The target is a lipoprotein chaperone from Bacteroidaceae, or possibly one domain of it: MNIRYLTVISLLLATLQCFGQKDAKARQVLDAMAAEYDKAAGTEIVFDGSVKGTIALKGNKFVLDCGGIKSWFDGETLWSYVEDNEEVNVSSPTAEEIQSINPYAMIGMYRNGFNYSYAGTKSRSGMMCKDIVLRPEKKQDIKEITISVNNRMQPVYVKLESNSGDAQEFTVKEYRTLNLADSFFKFDRKKYPNAEIIDLR

The starting binder is an antibody Fv: VH: QVQLVQSGAEVKKPGSSVKVSCKASGYSLFLGPTEWVRQAPGQGLEWMGIIGRNSGETDYNQRFKGRVTITADESTSTAYMELSSLRSEDTAVYYCARKLFFGAPTNDLWGQGTLVTVSS VL: DIVMTQTPLSLSVTPGQPASISCRSSQSLVDSDGDTFVHWYLQKPGQSPQLLIYEVSNRFSGVPDRFSGSGSGTDFTLKISRVEAEDVGVYYCMQGLERPITFGQGTKLEIK

Predicted complex (target, then binder):
């Protein structure tokens, strides 16, 4: 280890001793998880837990199908199709709004505004995972996030605990990397000919 | 922009009930609980109660003494507030409010308000 | 119930001049972690409340830096360094520590 890394680690350890805020081992796991996500040309995830759904991801773009609502985000515009109403809501969400609707927006969020700690290993579906706990530096409605990372540096379990007393848990059932065209992340009106468009922009 | 859209204005007679809806205009996995706040004409804000998003647990302001019932249907992203045994002093604008999980630790999303007028 | 008392209840300000609104709680609003659950909202005419300041002094996203909050324990202040025409409305402080959630009476800000 070169002297620059020892100095950085010593500073991080000193802050942990004074405040206990940013665990170096947790940071190493989080950085590896983020790097693995960034390598993929597209990712499709099937999840279960508090709700069941699927999410497709490419960079900051997503398609989320969950709870009777399907949403497309192309990096700028959000379309949300409500199956029961056959309505499509169109909006231009802020970064904070996107963070609250895209569970994988959390992959990079630890870099700013969060403390994190290593919480040991846990077996998830027969696979040993490393558990990381994130806590916001400034008070938010979210109190605590637990992320379990497998040996391929993929998040396979997420638990969110709020200050309001609710909790949500998600378990990854399938994780696939694939090539997704940017057009995949846009609403296609031809596939939903009966949908009423409600533009909220 | 996730928005909360409430049902339209209502005129009610004393002794009846009103049920106001509050729907998130876009899907969000990480919206917090739904809270209800009312404002009588020319007056301040009064907290009525809260419902947990997944737990369905409710907590109510004792001032309403069991007249308020808050429910939610997450399949449609809709919460409801029902106020029974209406009186003229229940004339107010009724707001729903929610937090984003990754937003401020207080309500930063508000519905447009629903005027309920109680008159004979 | 925690009582939130605002002063003044009405304020008339010449554009470009400062404004200051005080809020006092009937008990400390500091939790066991040292966080203080006082928030400030603005209700513009005909609109829903909008968040300005959370946890004493944190400006909400998009709120101009002419708005600032301060205070500790039971005494809190919202300041506007230079009042503008779009600042008219009713300002509320709110405590989020204990249920029932309670608001101050409101301070109506008008332009002279």
């Amino acid at each position: 280890m070169n002297i620059r890394y020892l100095t950085v680690i010593s500073l991080l350890l000193a802050t942990l001793q004074c405040f206990g805020q940013k665990d170096a081992k947790a940071r190493q796991v989080l950085d590896a998880m983020a790097a693995e996500y960034d390598k993929a040309a597209g990712t499709e995830i099937v999840f279960d837990g508090s709700v069941k759904g699927t999410i497709a991801l490419k960079g900051n773009k997503f398609v989320l199908d969950c709870g009777g609502i399907k949403s497309w985000f192309d990096g700028e515009t959000l379309w949300s199709y409500v199956e029961d109403n056959e309505e499509v809501n169109v909006s231009s969400p802020t970064a904070e709004e996107i963070q609250s609707i895209n569970p994988y927006a959390m992959i990079g969020m630890y870099r700013n505004g969060f403390n994190y700690s290593y919480a040991g290993t846990k077996s998830r579906s027969g696979m040993m995972c490393k558990d990381i706990v994130l806590r916001p530096e400034k008070k938010q409605d979210i109190k605590e996030i637990t992320i379990s990372v497998n040996n391929r540096m993929q998040p396979v379990y997420v638990k969110l605990e709020s200050n309001s007393g609710d909790a949500q848990e998600f378990t990854v059932k399938e994780y696939r990397t694939l090539n997704l065209a940017d057009s995949f992340f846009k609403f296609d009106r031809k596939k939903y000919p009966n949908a009423e468009i409600i533009d909220l922009r | 922009q996730v928005q909360l859209v409430q049902s339209g204005a209502e005129v009610k007679k004393p002794g009846s009930s009103v049920k106001v809806s509050c729907k998130a205009s876009g899907y969000s996995l990480f919206l917090g609980p739904t809270e209800w706040v009312r404002q009588a004409p020319g007056q301040g804000l009064e907290w009525m109660g809260i419902i947990g998003r997944n737990s369905g647990e409710t907590d109510y302001n004792q001032r309403f003494k069991g007249r308020v019932t808050i429910t939610a249907d997450e399949s449609t992203s809709t919460a409801y507030m029902e106020l029974s045994s209406l009186r003229s002093e229940d004339t107010a604008v009724y707001y729903c409010a929610r937090k984003l999980f990754f937003g401020a630790p207080t309500n930063d999303l508000w519905g447009q308000g629903t005027l309920v007028t109680v008159s004979s | 119930d925690i009582v939130m008392t605002q002063t003044p209840l009405s304020l008339s300000v010449t554009p470009g001049q400062p404004a200051s609104i005080s809020c006092r709680s009937s008990q400390s609003l500091v939790d066991s972690d040292g966080d203080t659950f006082v928030h400030w909202y603005l209700q513009k005419p005909g609109q829903s409340p909008q968040l300005l300041i959370y946890e004493v002094s944190n400006r909400f996203s998009g709120v101009p830096d002419r708005f600032s909050g301060s205070g500790s324990g039971t005494d809190f202040t919202l300041k506007i360094s230079r009042v503008e025409a779009e600042d008219v409305g009713v300002y509320y402080c709110m405590q989020g520590l204990e249920r029932p959630i309670t608001f101050g009476q409101g301070t109506k800000l008008e332009i002279k």

The site combines a hydrophobic surface, including target Leu64, Pro103, Ile142, Leu160 and Phe170, with charged residues such as target Glu97, Lys139, Asp141 and Asp166. Numbering runs sequentially along each chain and follows no antibody scheme. All structures and outcomes here are computed predictions, untested by experiment.

Problem: What verdict would you give heavy-chain Gly103His for binding the target?

Solution: Unfavourable; predicted binding falls sharply. This CDR-H3 glycine only grazes target Gln140 and Asp141, and with histidine the antibody cannot be placed reliably. The loop may need glycine's small size or backbone freedom. The starting design remains the current lead.

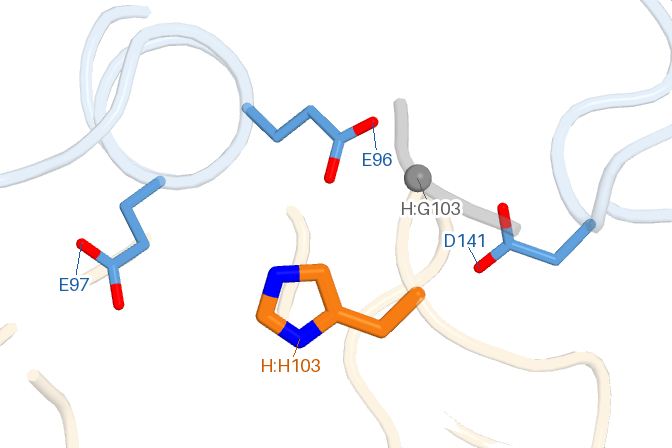
Heavy-chain Gly103His near target Glu96, Glu97 and Asp141, with the old side chain gray, the new one orange and target residues blue. Only one of the repeated predictions is pictured each time, with dashes for its possible hydrogen bonds; the text goes by what most predictions agree on, which may be fewer bonds.

Problem: What does heavy-chain Phe101Asn do to affinity?

Solution: It lowers predicted affinity and is dropped. In CDR-H3, Phe101 lies against target Ile142, Leu160 and Ser162 and pairs its backbone with that of Ile142. The variant's placement is uncertain, but a polar amide probably suits this largely oily patch poorly.

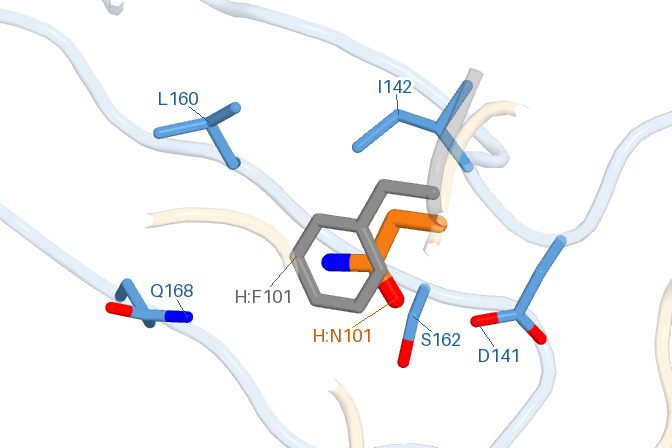
Heavy-chain Phe101Asn beside target Ile142, Leu160 and Ser162.

Problem: Could you tell me whether heavy-chain Phe102Leu tends to improve or spoil binding?

Solution: It is predicted to spoil it badly, so phenylalanine stays. This CDR-H3 ring nestles among target Met106, Met109, Ile142, Ile145 and Leu160. Leucine is also hydrophobic, yet it yields no dependable complex, leaving the cause unclear.

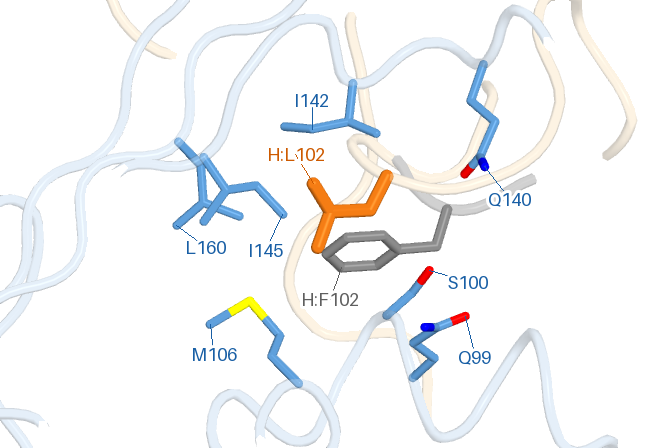
Heavy-chain Phe102Leu, overlaid on the current lead's pose, near target Met106, Ile142, Ile145 and Leu160.

Problem: Does heavy-chain Asn54Ser + Gly103Asp represent an improvement in binding?

Solution: No, a large predicted regression, and neither substitution is kept. Asn54 in CDR-H2 hydrogen-bonds to target Asp166 and Ala167, while the variant has no trustworthy placement. Replacing Gly103 is again a suspect, though this step cannot separate the two changes.

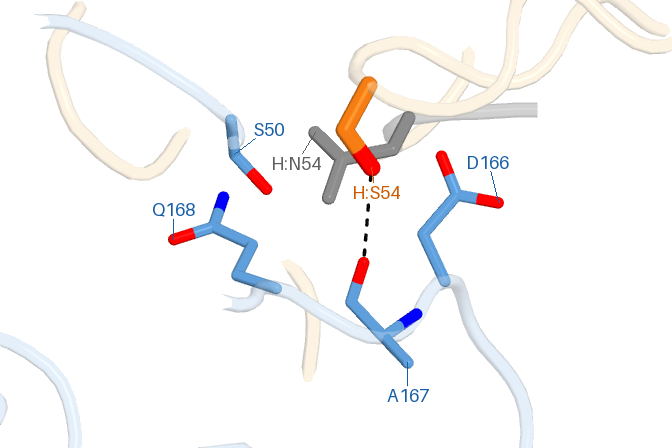
Heavy-chain Asn54Ser beside target Asp166, Ala167 and Gln168.

Problem: Assume heavy-chain Leu29Gly were introduced. Is binding predicted to drop?

Solution: Yes, it is predicted to drop steeply. Leu29 in CDR-H1 rests on target Leu64 and Pro103, with backbone hydrogen bonds to Ser100 and Gln168. Glycine removes the hydrophobic side chain and probably loosens the loop, and no clear binding mode emerges. Leucine stays.

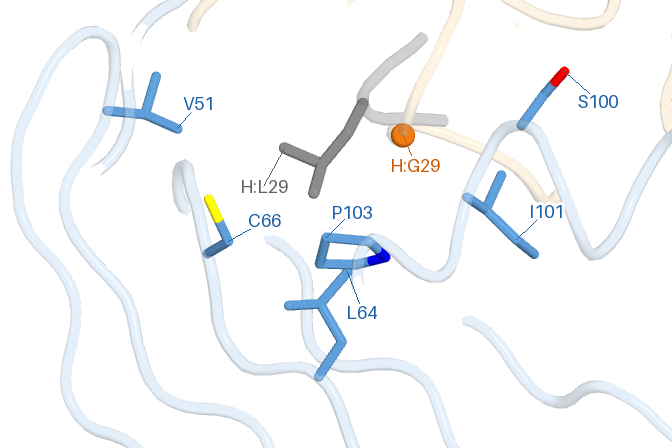
Heavy-chain Leu29Gly, overlaid on the current lead's pose, near target Leu64, Ser100 and Pro103.

Problem: What is the verdict on light-chain Asp35Ser?

Solution: Unfavourable; computed binding goes down. This CDR-L1 aspartate forms a salt bridge with target Lys139, which neutral serine cannot reproduce. That is a likely cause, although the variant's geometry is uncertain. The current lead stands.

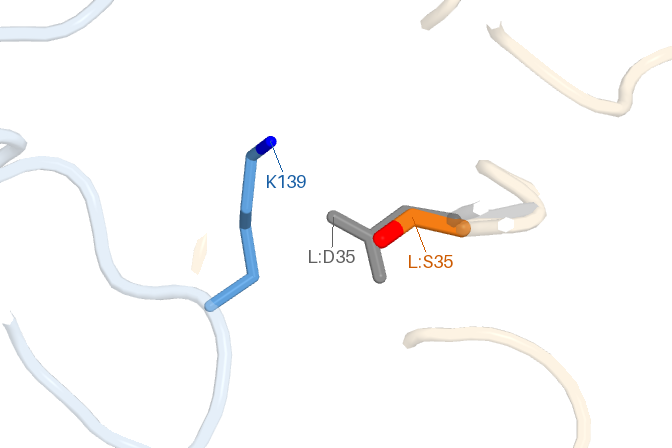
Light-chain Asp35Ser, overlaid on the current lead's pose, beside target Lys139.

Problem: What does heavy-chain Phe101Leu do to affinity?

Solution: It raises predicted affinity, and this variant becomes the current lead. Leucine preserves the backbone hydrogen bond with target Ile142 and the contacts with Ile142, Leu160 and Ser162. Unchanged partners do not explain the gain, but leucine may fit more easily while keeping the hydrophobic character that asparagine lacks.

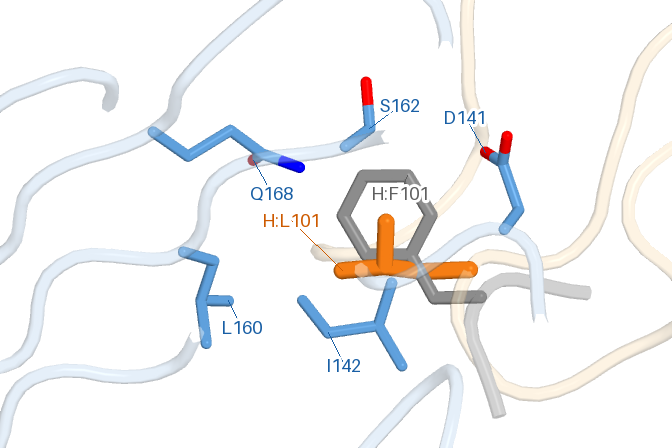
Heavy-chain Phe101Leu beside target Ile142, Leu160 and Ser162.

Problem: Does heavy-chain Phe102Asn tend to improve or spoil binding?

Solution: In the prediction it seems to do neither, so phenylalanine is retained. The ring's contacts, including target Met106, Met109, Phe114 and Ile145, give way to a faint brush with Ser100, Gln140 and Ile142. New contacts elsewhere, such as heavy-chain Tyr27 against target Val51, may compensate. Lost bulk alone therefore seems unable to explain leucine's poor result here on the earlier background.

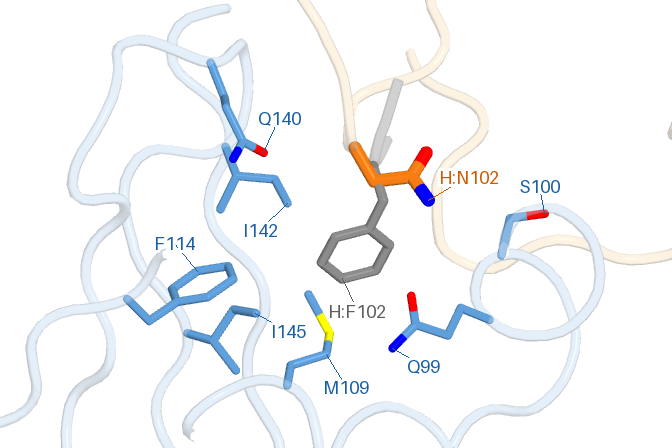
Heavy-chain Phe102Asn among target Met109, Phe114, Ile142 and Ile145.

Problem: Is the heavy-chain Gly52Leu variant an improvement?

Solution: Yes, modelled binding improves, and the substitution joins the current lead. Glycine in CDR-H2 scarcely reaches target Asp166, whereas leucine lies against it. Heavy-chain Asn54 gains a hydrogen bond to that aspartate, and heavy-chain Lys99 gains a salt bridge with target Asp141. The added bulk may fill a gap and steady the loop.

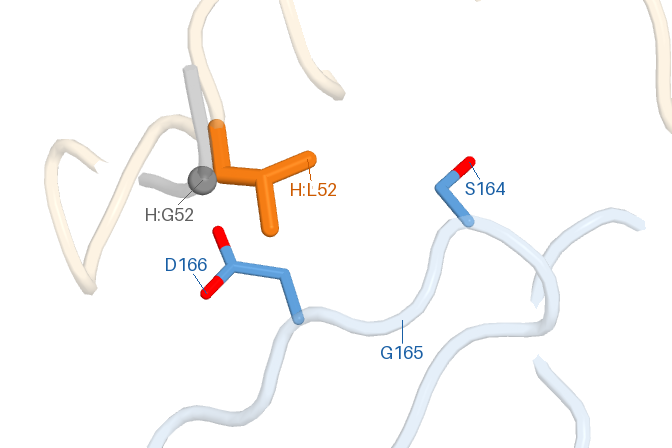
Heavy-chain Gly52Leu beside target Ser164, Gly165 and Asp166.

Problem: Suppose light-chain Phe37Asp is introduced. Is binding predicted to drop?

Solution: No, it is predicted to stay level, and the change is set aside. Neither residue at this CDR-L1 position touches the target consistently. A salt bridge forms between light-chain Glu55 and target Lys139 while that between heavy-chain Lys99 and target Asp141 disappears, perhaps an even trade.

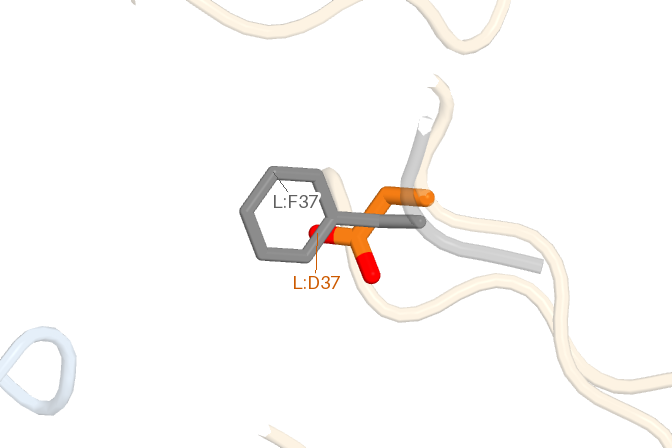
Light-chain Phe37Asp, with no target residue close enough to draw.

Problem: What verdict would you give heavy-chain Leu29Asn + Pro105Lys?

Solution: Unfavourable; predicted binding goes far down, and the pair is rejected. Asn29 still meets target Pro103 and reaches Phe170, but loses Leu64 and puts an amide in hydrophobic surroundings. Lys105 in CDR-H3 keeps proline's contacts with target Lys139 and Gln140 but brings like charges together. Either change could be costly.

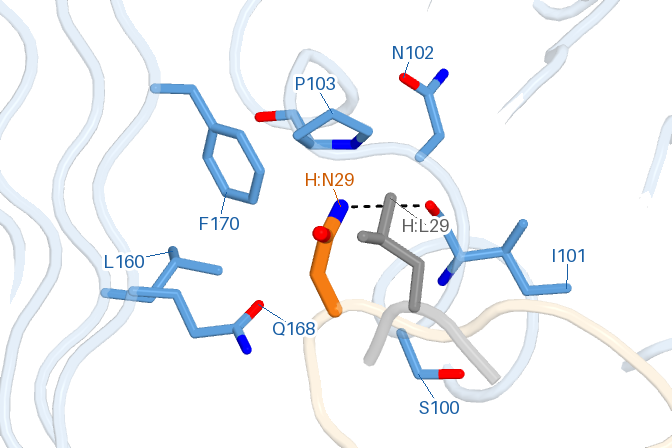
Heavy-chain Leu29Asn near target Ser100, Pro103 and Phe170.

Problem: What does heavy-chain Ser55Asn do to affinity?

Solution: It raises computed affinity and enters the current lead. Local contacts do not explain this, since the CDR-H2 serine's backbone hydrogen bond to target Asp166 vanishes and asparagine finds no lasting partner. The benefit may lie elsewhere, as heavy-chain Arg98 gains a salt bridge with target Glu97 and light-chain Tyr54 a hydrogen bond to target Lys138.

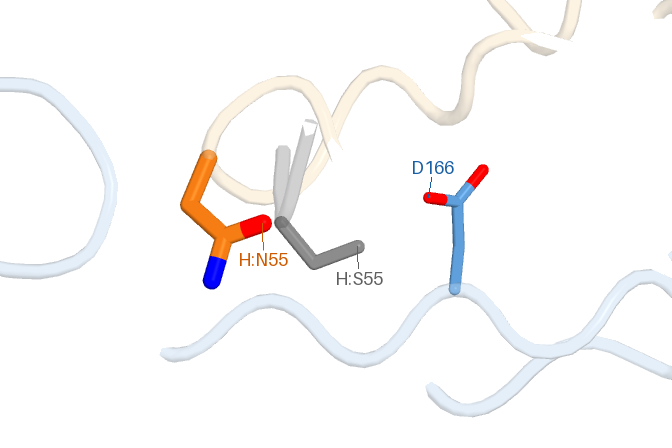
Heavy-chain Ser55Asn near target Asp166.

Problem: Would you say heavy-chain Pro105Asp tends to improve or spoil binding?

Solution: It is expected to spoil it, so proline stays. Aspartate keeps contact with target Lys139 but forms no salt bridge to it, and loses Gln140. Proline's rigid ring may matter more to this loop than a complementary charge.

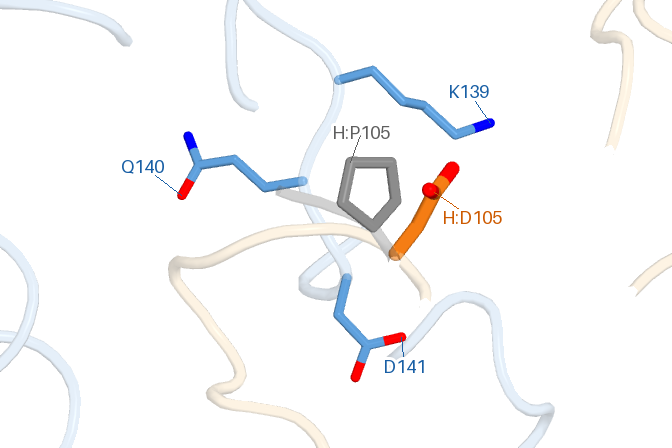
Heavy-chain Pro105Asp beside target Lys139, Gln140 and Asp141.

Problem: Does heavy-chain Thr34Ile represent an improvement?

Solution: No; predicted binding is neither better nor worse, and the current lead is unchanged. Neither side chain at this CDR-H1 position holds a contact with the target. Heavy-chain Leu101 gains one with target Leu160, to no evident effect.

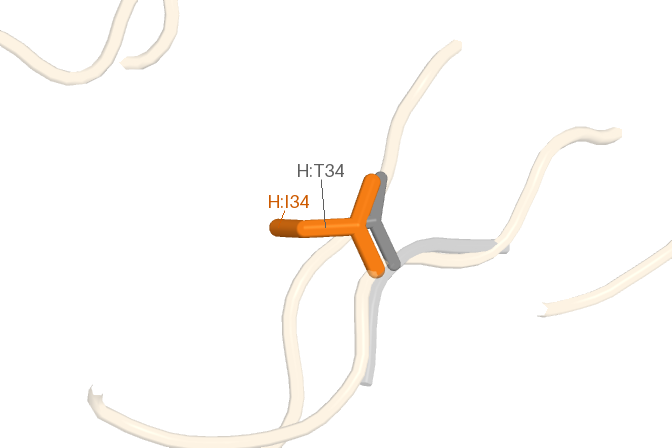
Heavy-chain Thr34Ile, with no target residue near enough to show.

Problem: Assume heavy-chain Ala104Val + Pro105Arg were introduced. Is binding predicted to drop?

Solution: Yes, it is predicted to drop heavily, and both are discarded. Ala104 has no regular target partner, while Pro105 leans on target Lys139 and Gln140. The variant cannot be positioned with confidence. Charge repulsion or a reshaped CDR-H3 is plausible, but neither substitution can be singled out.

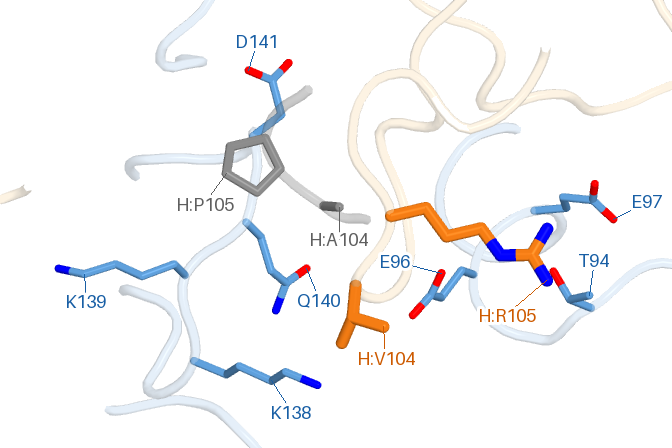
Heavy-chain Ala104Val + Pro105Arg, overlaid on the current lead's pose, near target Glu96, Lys139 and Gln140.

Problem: What is the verdict on heavy-chain Thr34Ile + Asn55Ser?

Solution: Favourable; predicted binding goes up, making this the current lead. The restored Ser55 hydrogen-bonds to target Asp166 through both backbone and side chain, while Ile34 still has no stable target contact. Heavy-chain Tyr27 gains contacts with target Leu64 and Cys66, though CDR-H3 loses hydrogen bonds to target Ser100 and Asp141. Since isoleucine is neutral alongside Asn55, and serine trails asparagine alongside Thr34, the two positions appear to depend on each other.

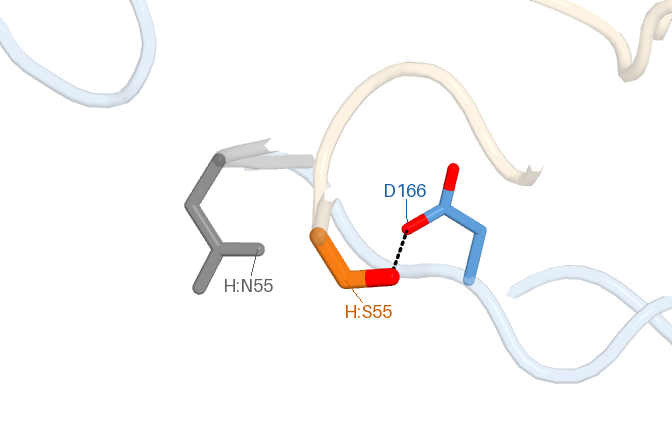
Heavy-chain Asn55Ser beside target Asp166.

The best design overall carries heavy-chain Thr34Ile + Gly52Leu + Phe101Leu and is predicted to bind far better than the start: VH: QVQLVQSGAEVKKPGSSVKVSCKASGYSLFLGPIEWVRQAPGQGLEWMGIILRNSGETDYNQRFKGRVTITADESTSTAYMELSSLRSEDTAVYYCARKLLFGAPTNDLWGQGTLVTVSS VL: DIVMTQTPLSLSVTPGQPASISCRSSQSLVDSDGDTFVHWYLQKPGQSPQLLIYEVSNRFSGVPDRFSGSGSGTDFTLKISRVEAEDVGVYYCMQGLERPITFGQGTKLEIK

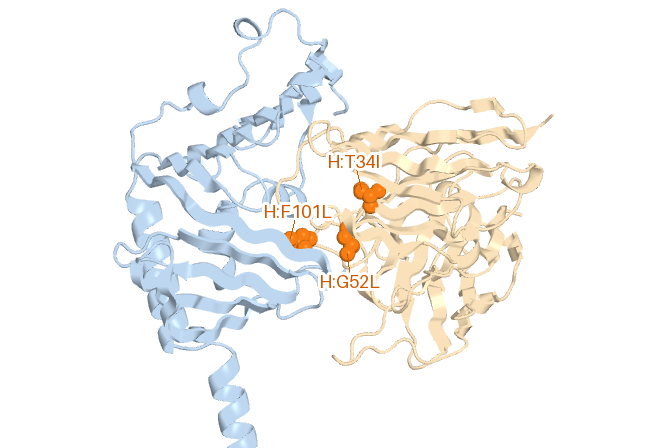
The whole final complex, with the target pale blue, the binder pale orange and side chains that differ from the start as orange spheres.

The predictions favour a binder that covers the target's hydrophobic surface with heavy-chain Tyr27, Leu29 and Phe30 from CDR-H1 and Leu101 and Phe102 from CDR-H3. At heavy-chain position 101, leucine outranks phenylalanine, which outranks asparagine. Position 102 follows no simple rule, since asparagine is tolerated on one background and leucine fares badly on another.

Around that core, they favour heavy-chain Leu52 against target residues 164 to 166, and a hydrogen-bonding Ser55 when Ile34 accompanies it. Complementary charges complete the modelled interface, with light-chain Asp31, Asp33 and Asp35 around target Lys139 and heavy-chain Arg98 opposite target Glu97, though of these only Asp35 is tested by substitution.

They disfavour stripping the hydrophobic side chain from heavy-chain Leu29, removing the charge of light-chain Asp35, enlarging heavy-chain Gly103, and replacing heavy-chain Pro105 with a charged residue, although the evidence against a positive charge there comes only from paired substitutions.